Computed effects of point edits in a nanobody against a DUF721 domain-containing protein

The target was a DUF721 domain-containing protein from Bacteroidota, and the sequence used may be a single domain of it. The binder was a nanobody of 125 residues. Both chains are numbered sequentially from their first residue, so the nanobody positions do not follow an antibody numbering scheme.

Target sequence: MRKSYPQSIDQVVNEYLKALKIDKKLLEIRTANRWDEIIGKKIANATTKIYVEKQKLYVFISSPVIKQELFIIKDGIIKRFNELAGEQLINDIIFK

Starting nanobody: QVQLVESGGGLVQTGGSLRLSCAASGRTFSLYSMGWFRQAPGKEREFVSSINSDDGSTFYANSVKGRFTISRDNAKNTVYLQMNSLKAEDTAVYYCAATALVLGGLVRPSDYHYWGQGTQVTVSS

A model of the two together, with the target as the first chain:
């Protein structure tokens, strides 16, 4: 009645990795929901969609003028986003 | 994008007052948080004061709290620094700065993306 050690170890590792991905995704969502704290309500109101995928923050901006200003300060936004999250969640921002 | 030009610096006696102005050119001034920094010879640029674009809240370095007041006039695209009870230690080049960021006290020079050329303030006894 030996339990299948390779299957049991693989199952434990996979469940651990799944839990880590869920925790990270929740942190990404919570941090993204605090976008207005980083750039203010005026710019947040011009943001139609925002999410994190593969360590990139995707920001959809309805105003070309605001999009241009955010691009200029991109590195500052990345720093503030990661500070707010408490870890390195993103390394780039994609403006759509 | 914005261009910033400071004015109002000069020579003043200890205990005196000066009002610095920073005129911003370009559109969207109301989107920017504004800051004042200063740099004495041989020293690093240090934070003086900031005013948040989102809620208008203000922050001051401890060395100037109670003596300096930052304000802004969005209709004139201008931010001001009223400096009262000036001391010799306030002698420096004063720089105006702008950013679209709002998080934190905006106390670091790296928080700001647009800078003026500076105006000299000299306080003599």
């Amino acid at each position: 009645m030996r339990k299948s050690y390779p299957q049991s170890i693989d199952q434990v590792v996979n469940e651990y990795l799944k839990a880590l991905k869920i925790d990270k995704k929740l942190l990404e969502i919570r941090t993204a929901n605090r976008w207005d704290e980083i750039i203010g309500k005026k710019i947040a109101n011009a943001t139609t969609k925002i999410y994190v995928e593969k360590q990139k923050l995707y920001v959809f901006i309805s105003s070309p003028v605001i999009k241009q200003e955010l691009f200029i300060i991109k590195d500052g936004i990345i720093k503030r986003f990661n500070e707010l999250a408490g870890e390195q969640l993103i390394n780039d921002i994609i403006f759509k | 994008q914005v261009q910033l030009v400071e004015s109002g610096g000069g020579l003043v006696q200890t205990g005196g007052s000066l009002r610095l102005s920073c005129a911003a050119s370009g559109r969207t001034f109301s989107l920017y948080s504004m800051g004042w920094f200063r740099q004495a010879p041989g020293k690093e640029r240090e934070f003086v004061s900031s005013i948040n674009s989102d809620d208008g809240s203000t922050f001051y370095a401890n060395s100037v709290k109670g003596r300096f007041t930052i304000s802004r006039d969005n209709a004139k695209n201008t931010v001001y620094l009223q400096m009262n009870s000036l001391k010799a230690e306030d002698t420096a080049v004063y720089y105006c700065a702008a950013t679209a960021l709002v998080l934190g006290g905006l106390v670091r020079p790296s928080d700001y993306h647009y800078w003026g050329q500076g105006t000299q303030v000299t306080v003599s006894s």

Every structure and every binding outcome below was computed, and nothing was measured in the laboratory. Whether any of these designs really binds is unknown.

In the starting model, the nanobody lay across a mostly helical surface of the target. That surface had a nonpolar strip (I38, I39, I43, I73, G76 and I77) bordered by charged residues, among them E69, K41, K42, R80 and E83. The binder's CDR3 loop covered much of the strip. Its L101 rested on I73, G76, I77 and R80 of the target, while its V102 paired backbone to backbone with target I38. Farther along CDR3, binder R108 and D111 formed salt bridges with target E83 and R80, respectively, and Y114 hydrogen-bonded to target E69. Outside CDR3, Y32 in CDR1 met E69, and D54 in CDR2 hydrogen-bonded to the backbone of target K41. Each mutant described here was compared with the working design, meaning the best design found up to that point, which at first was the starting nanobody.

The first mutant carried A100->R in CDR3 and was computed to be unfavorable. The original A100 only grazed target I39, I43 and I73. The arginine that replaced it had no well-defined position in the model. A likely reason is that a charged side chain gains little beside three isoleucines. The working design remained the starting nanobody.

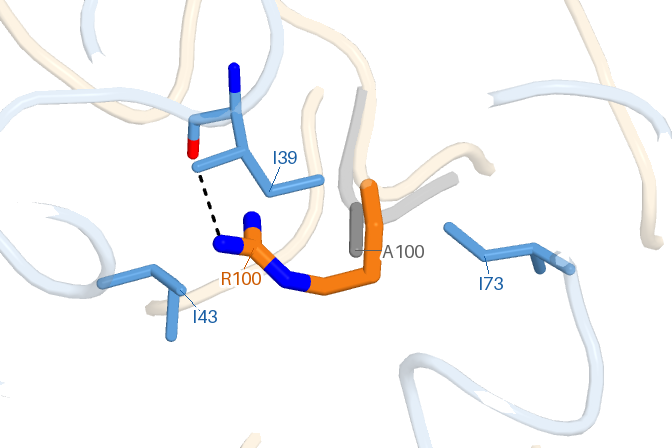
Close-up of A100->R, with the old side chain in gray, the new one in orange and target residues I39, I43 and I73 in blue. Throughout, dashed lines are the polar contacts of just the one model drawn; the text follows the consensus of the predictions, so the two can differ.

The same position was then edited to tyrosine, A100->Y, and this mutant was computed to be neutral. Unlike the arginine, Y100 settled against the target, touching I43, E69, L70 and I73. Binder L31 also gained a contact with target I66, but neighboring L101 let go of I73. The new contacts may have been offset by that loss. The edit was not carried forward.

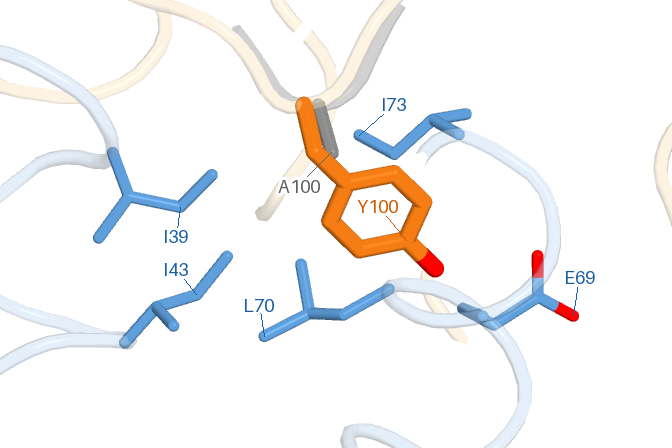
Close-up of A100->Y, with target residues I39, I43, E69, L70 and I73.

Next came L101->F, one position along CDR3, which was computed to be favorable. L101 had rested on target I73, G76, I77 and R80. F101 kept the last three, gave up I73, and reached I38 and I39 instead. Binder V102 and L103 lost their contacts with I38, and L103 also lost its packing against R80. The gain probably reflects the larger nonpolar surface of phenylalanine, which suits this isoleucine-rich strip. F101 became part of the working design.

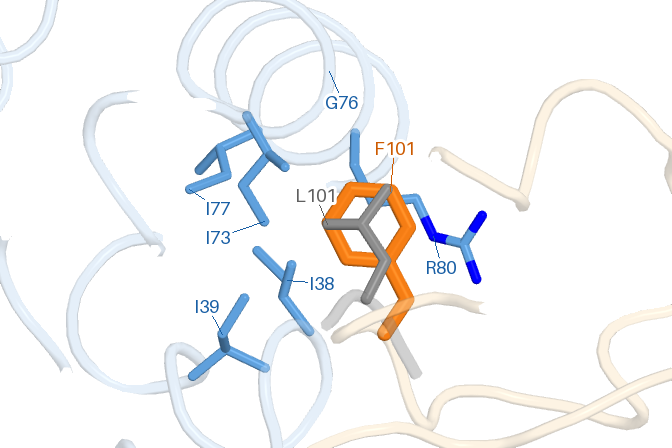
Close-up of L101->F, with target residues I38, I39, I73, G76, I77 and R80.

With F101 in place, H113->F was computed to be neutral. H113, near the end of CDR3, lay against target I73. F113 held that contact and added one with G76. Glycine has no side chain, so the extra contact was probably worth little. The working design still had histidine here.

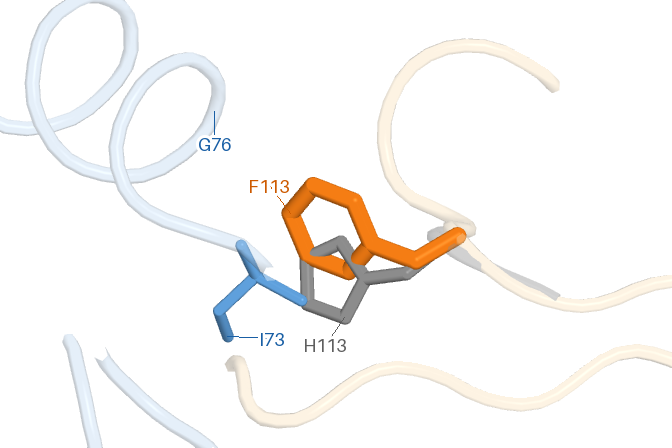
Close-up of H113->F, with target residues I73 and G76.

The edit Y114->H was computed to be unfavorable. In the working design, Y114 rested on target I73. H114 hydrogen-bonded to target E69 instead, and binder Y32 packed against E69 as well. However, the backbone hydrogen bond from binder Q1 to E69 disappeared, as did the contact between F101 and I38. The smaller, more polar histidine seems to have been a poor exchange for tyrosine beside I73. Y114 was retained.

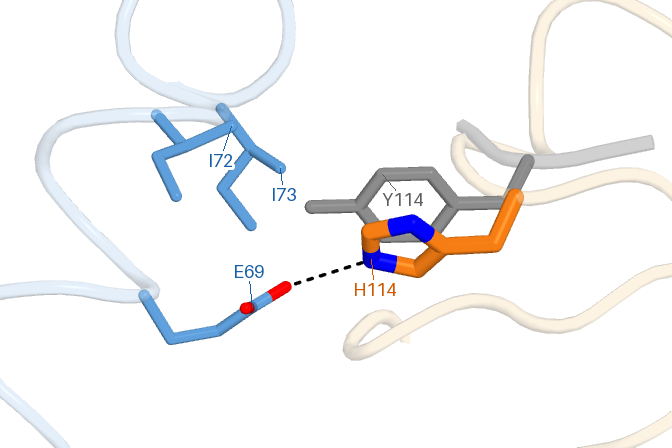
Close-up of Y114->H, with target residues E69, I72 and I73.

At position 103 of CDR3, L103->I was computed to be neutral. L103 had touched target E37, and its backbone had hydrogen-bonded to R80. I103 showed neither interaction but packed against R80, while binder L31 picked up target I66. Leucine and isoleucine are alike in size and polarity, which fits the lack of change. The working design kept L103.

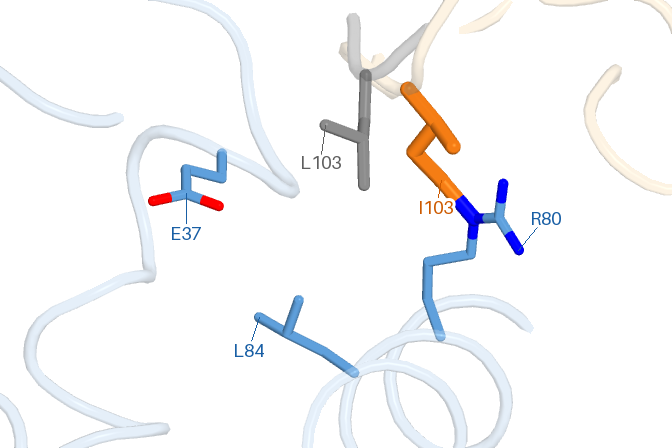
Close-up of L103->I, with target residues E37, R80 and L84.

Position 114 was edited again, this time as Y114->R, and the mutant was computed to be strongly unfavorable. R114 formed a salt bridge with target E69, and F101 gained a contact with I73, yet neither offset the damage. As with histidine, the tyrosine's own contact with I73 was gone. The inference is that a charge partner at E69 does not replace a large aromatic side chain here. The working design was unchanged.

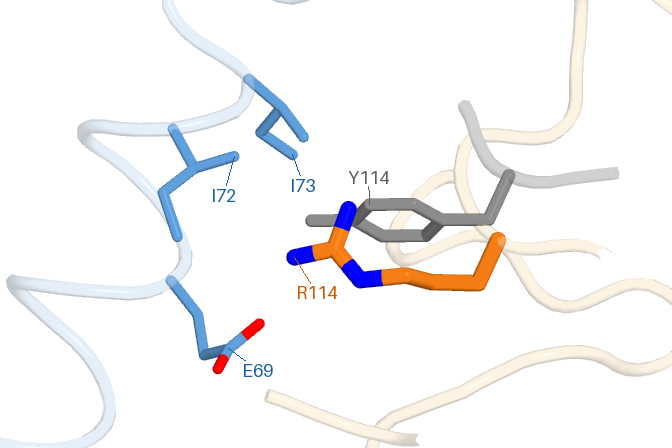
Close-up of Y114->R, with target residues E69, I72 and I73.

The edit F101->P was also computed to be strongly unfavorable. F101 had covered target I38, I39, G76, I77 and R80, whereas P101 had no reliable placement in the model. Proline is much smaller than phenylalanine and has no aromatic ring, so the loss of nonpolar cover is the likely cause. F101 stayed.

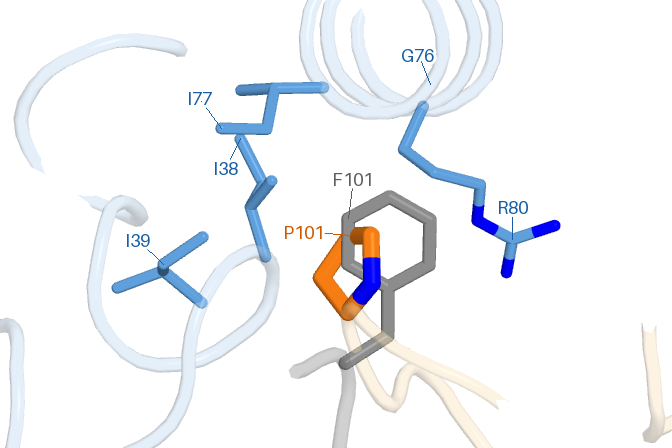
Close-up of F101->P, with target residues I38, I39, G76, I77 and R80.

A second edit at position 103, L103->M, was computed to be neutral, just as isoleucine had been. M103 also lost the touch on target E37 and the backbone hydrogen bond to R80, and it too packed against R80. Methionine is another nonpolar side chain of similar bulk, so the position appears tolerant of such swaps. L103 was kept.

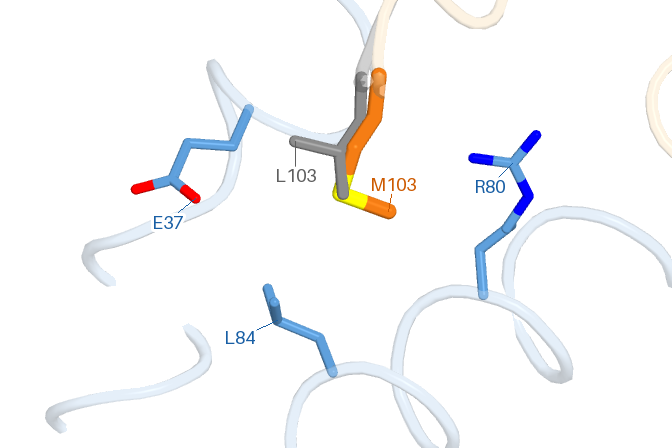
Close-up of L103->M, with target residues E37, R80 and L84.

The edit R108->Q, toward the far end of CDR3, was computed to be unfavorable. R108 had formed a salt bridge with target E83, despite sitting near the like charge of target R80. Q108 made no lasting contact with the target. Glutamine is uncharged and cannot form that salt bridge, whose loss probably outweighed any relief from the nearby positive charge. The arginine remained.

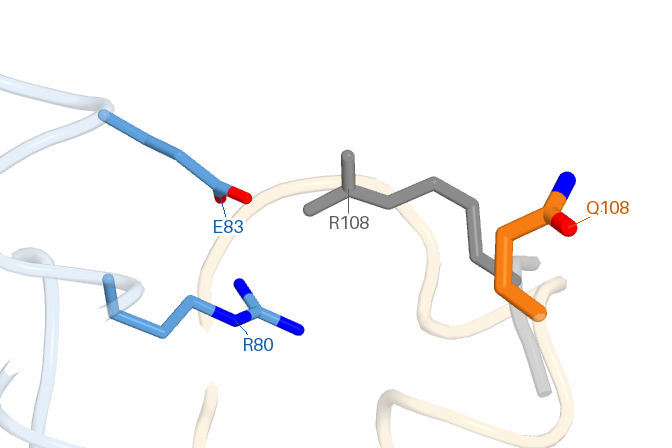
Close-up of R108->Q, with target residues R80 and E83.

Enlarging the aromatic side chain with F101->W was computed to be unfavorable. W101 kept every target contact of F101 and added I73, so its own packing does not explain the result. The model did, however, lose the salt bridge between binder R108 and target E83. One reading is that the bulkier tryptophan fits less well alongside the rest of CDR3. F101 was retained.

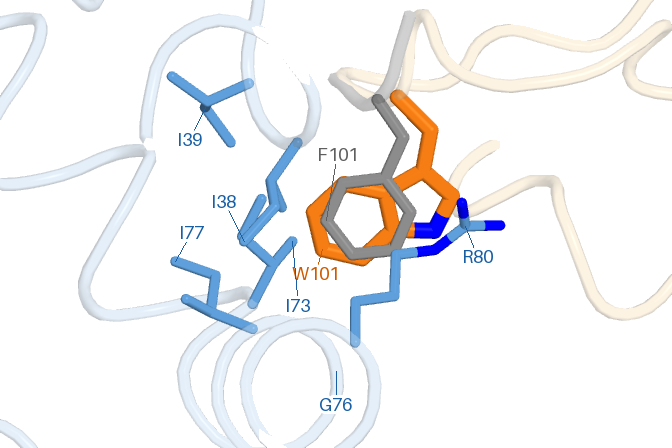
Close-up of F101->W, with target residues I38, I39, I73, G76, I77 and R80.

With R108->G, the side chain at position 108 was removed altogether, and the mutant was computed to be unfavorable. G108, like the glutamine before it, had no lasting contact with the target, and the salt bridge to E83 was gone. Both results fit a useful role for the positive charge at this position. The working design kept R108.

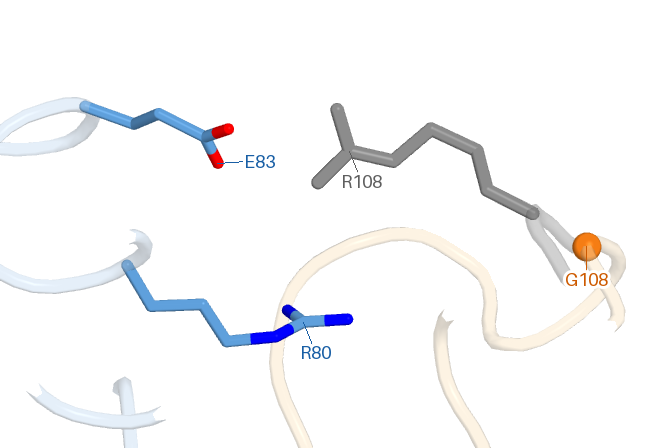
Close-up of R108->G, with target residues R80 and E83.

Position 100 was revisited with A100->L, now beside F101, and this mutant was computed to be favorable. The small A100 had only brushed target I38, I39, I43 and I73. L100 packed firmly against I43, E69 and I73, and binder Q1 gained a contact with I72. Leucine is larger than alanine and wholly nonpolar, which probably suits the isoleucines here. L100 joined F101 in the working design.

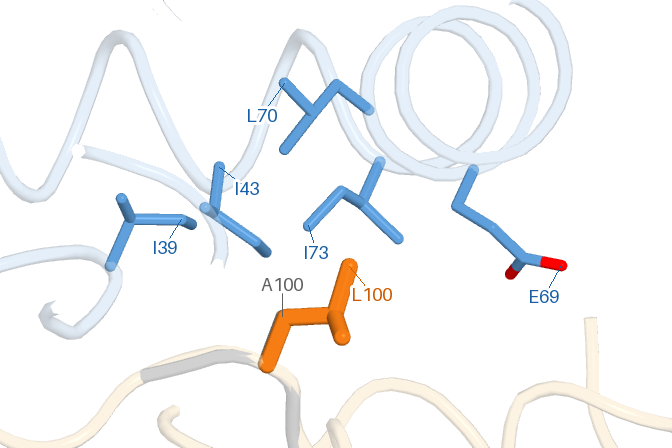
Close-up of A100->L, with target residues I39, I43, E69, L70 and I73.

In CDR2, D54->Q was computed to be neutral. D54 rested on target G40 and K41 and hydrogen-bonded to the backbone of K41. Q54 lost the packing but kept the hydrogen bond. Since glutamine is polar but uncharged, the negative charge itself does not seem essential. D54 stayed in the working design.

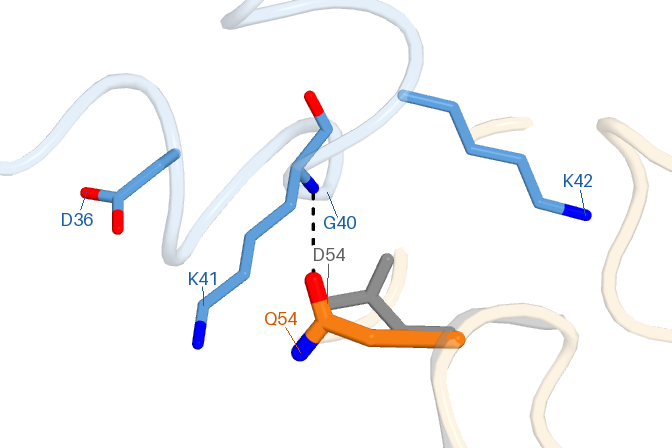
Close-up of D54->Q, with target residues D36, G40, K41 and K42.

The edit D54->Y at the same position was computed to be strongly unfavorable. Y54 still packed against target K41, but the hydrogen bond to the backbone of K41 was missing, along with the contact to G40. Set beside the glutamine result, this points to the hydrogen bond as the feature that matters, although the bulk of tyrosine may also have hurt. The aspartate was kept.

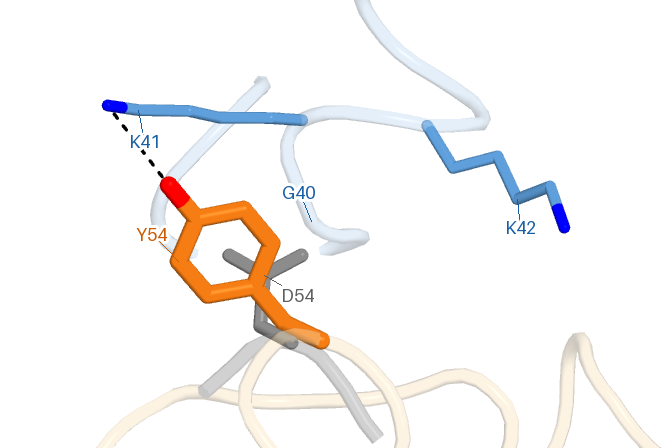
Close-up of D54->Y, with target residues G40, K41 and K42.

H113->F was then repeated with both L100 and F101 present, and again it was computed to be neutral. The contacts changed as before: F113 stayed on target I73 and added G76. The edit therefore behaved alike in both backgrounds, and H113 remained.

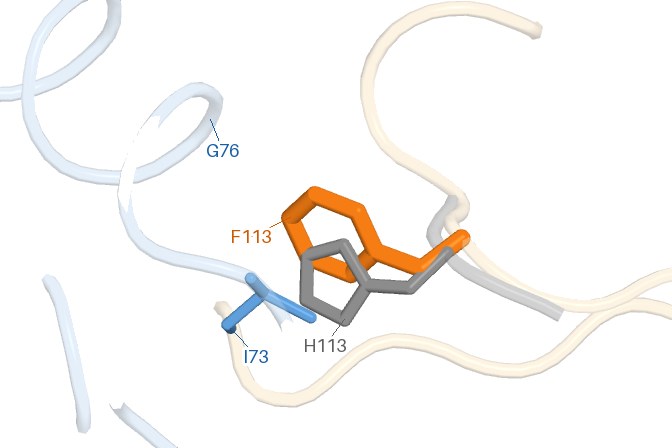
Close-up of H113->F in the later working design, with target residues I73 and G76.

The last mutant, H113->Y, was computed to be unfavorable. Y113 kept the contact with target I73 and hydrogen-bonded to the backbone of G76. F101 also gained I73, and Y114 gained a hydrogen bond to E69. Against this, Q1 lost I72, and T28 in CDR1 lost both its hydrogen bond to E69 and its packing there. Those losses at the other end of the interface may account for the result, but the contacts do not settle it.

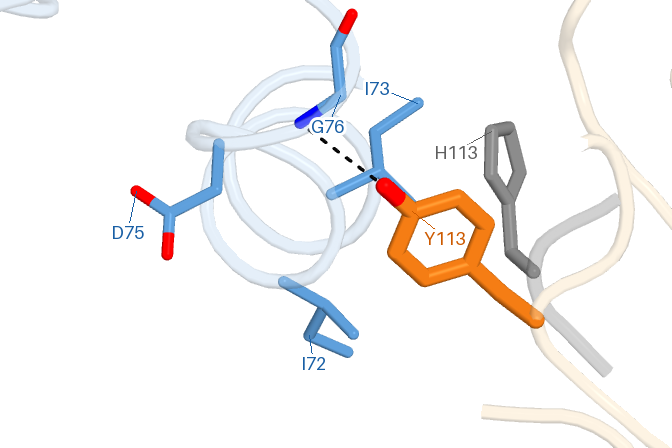
Close-up of H113->Y, with target residues I72, I73, D75 and G76.

The best design overall was therefore the starting nanobody with A100->L + L101->F. It was computed to be strongly favorable relative to the start, and its interface was modelled with confidence.

Final nanobody: QVQLVESGGGLVQTGGSLRLSCAASGRTFSLYSMGWFRQAPGKEREFVSSINSDDGSTFYANSVKGRFTISRDNAKNTVYLQMNSLKAEDTAVYYCAATLFVLGGLVRPSDYHYWGQGTQVTVSS

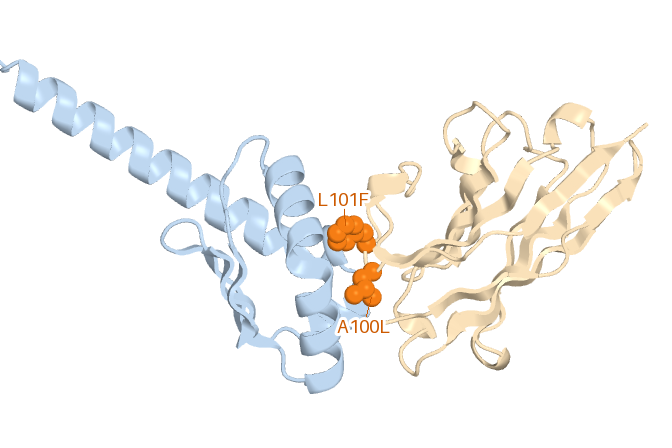
The whole final complex, with the target in pale blue, the binder in pale orange and the side chains that differ from the start as orange spheres.

Taken together, the predictions favor a binder that covers the target's isoleucine strip with nonpolar CDR3 side chains and anchors its charged edges. At position 101, phenylalanine was favored over leucine, tryptophan and proline, which suggests a large aromatic side chain with a limit on its size. At position 100, leucine was favored beside F101 and arginine was not. Tyrosine was neutral there, but it was tried only beside L101, so the two are not strictly comparable. Position 114 favored tyrosine over histidine or arginine, even though both replacements engaged target E69.

For the polar contacts, the predictions favor a positive charge at position 108 to meet target E83, and a side chain at position 54 that can hydrogen-bond to the backbone of K41, which aspartate and glutamine both did. Position 103 accepted leucine, isoleucine or methionine, and position 113 accepted histidine or phenylalanine but not tyrosine. What to avoid is charge facing the isoleucines, proline at position 101, and new polar contacts bought by giving up nonpolar packing. Q1, T28, Y32, V102 and D111 also touched the target but were never edited, so their importance remains untested.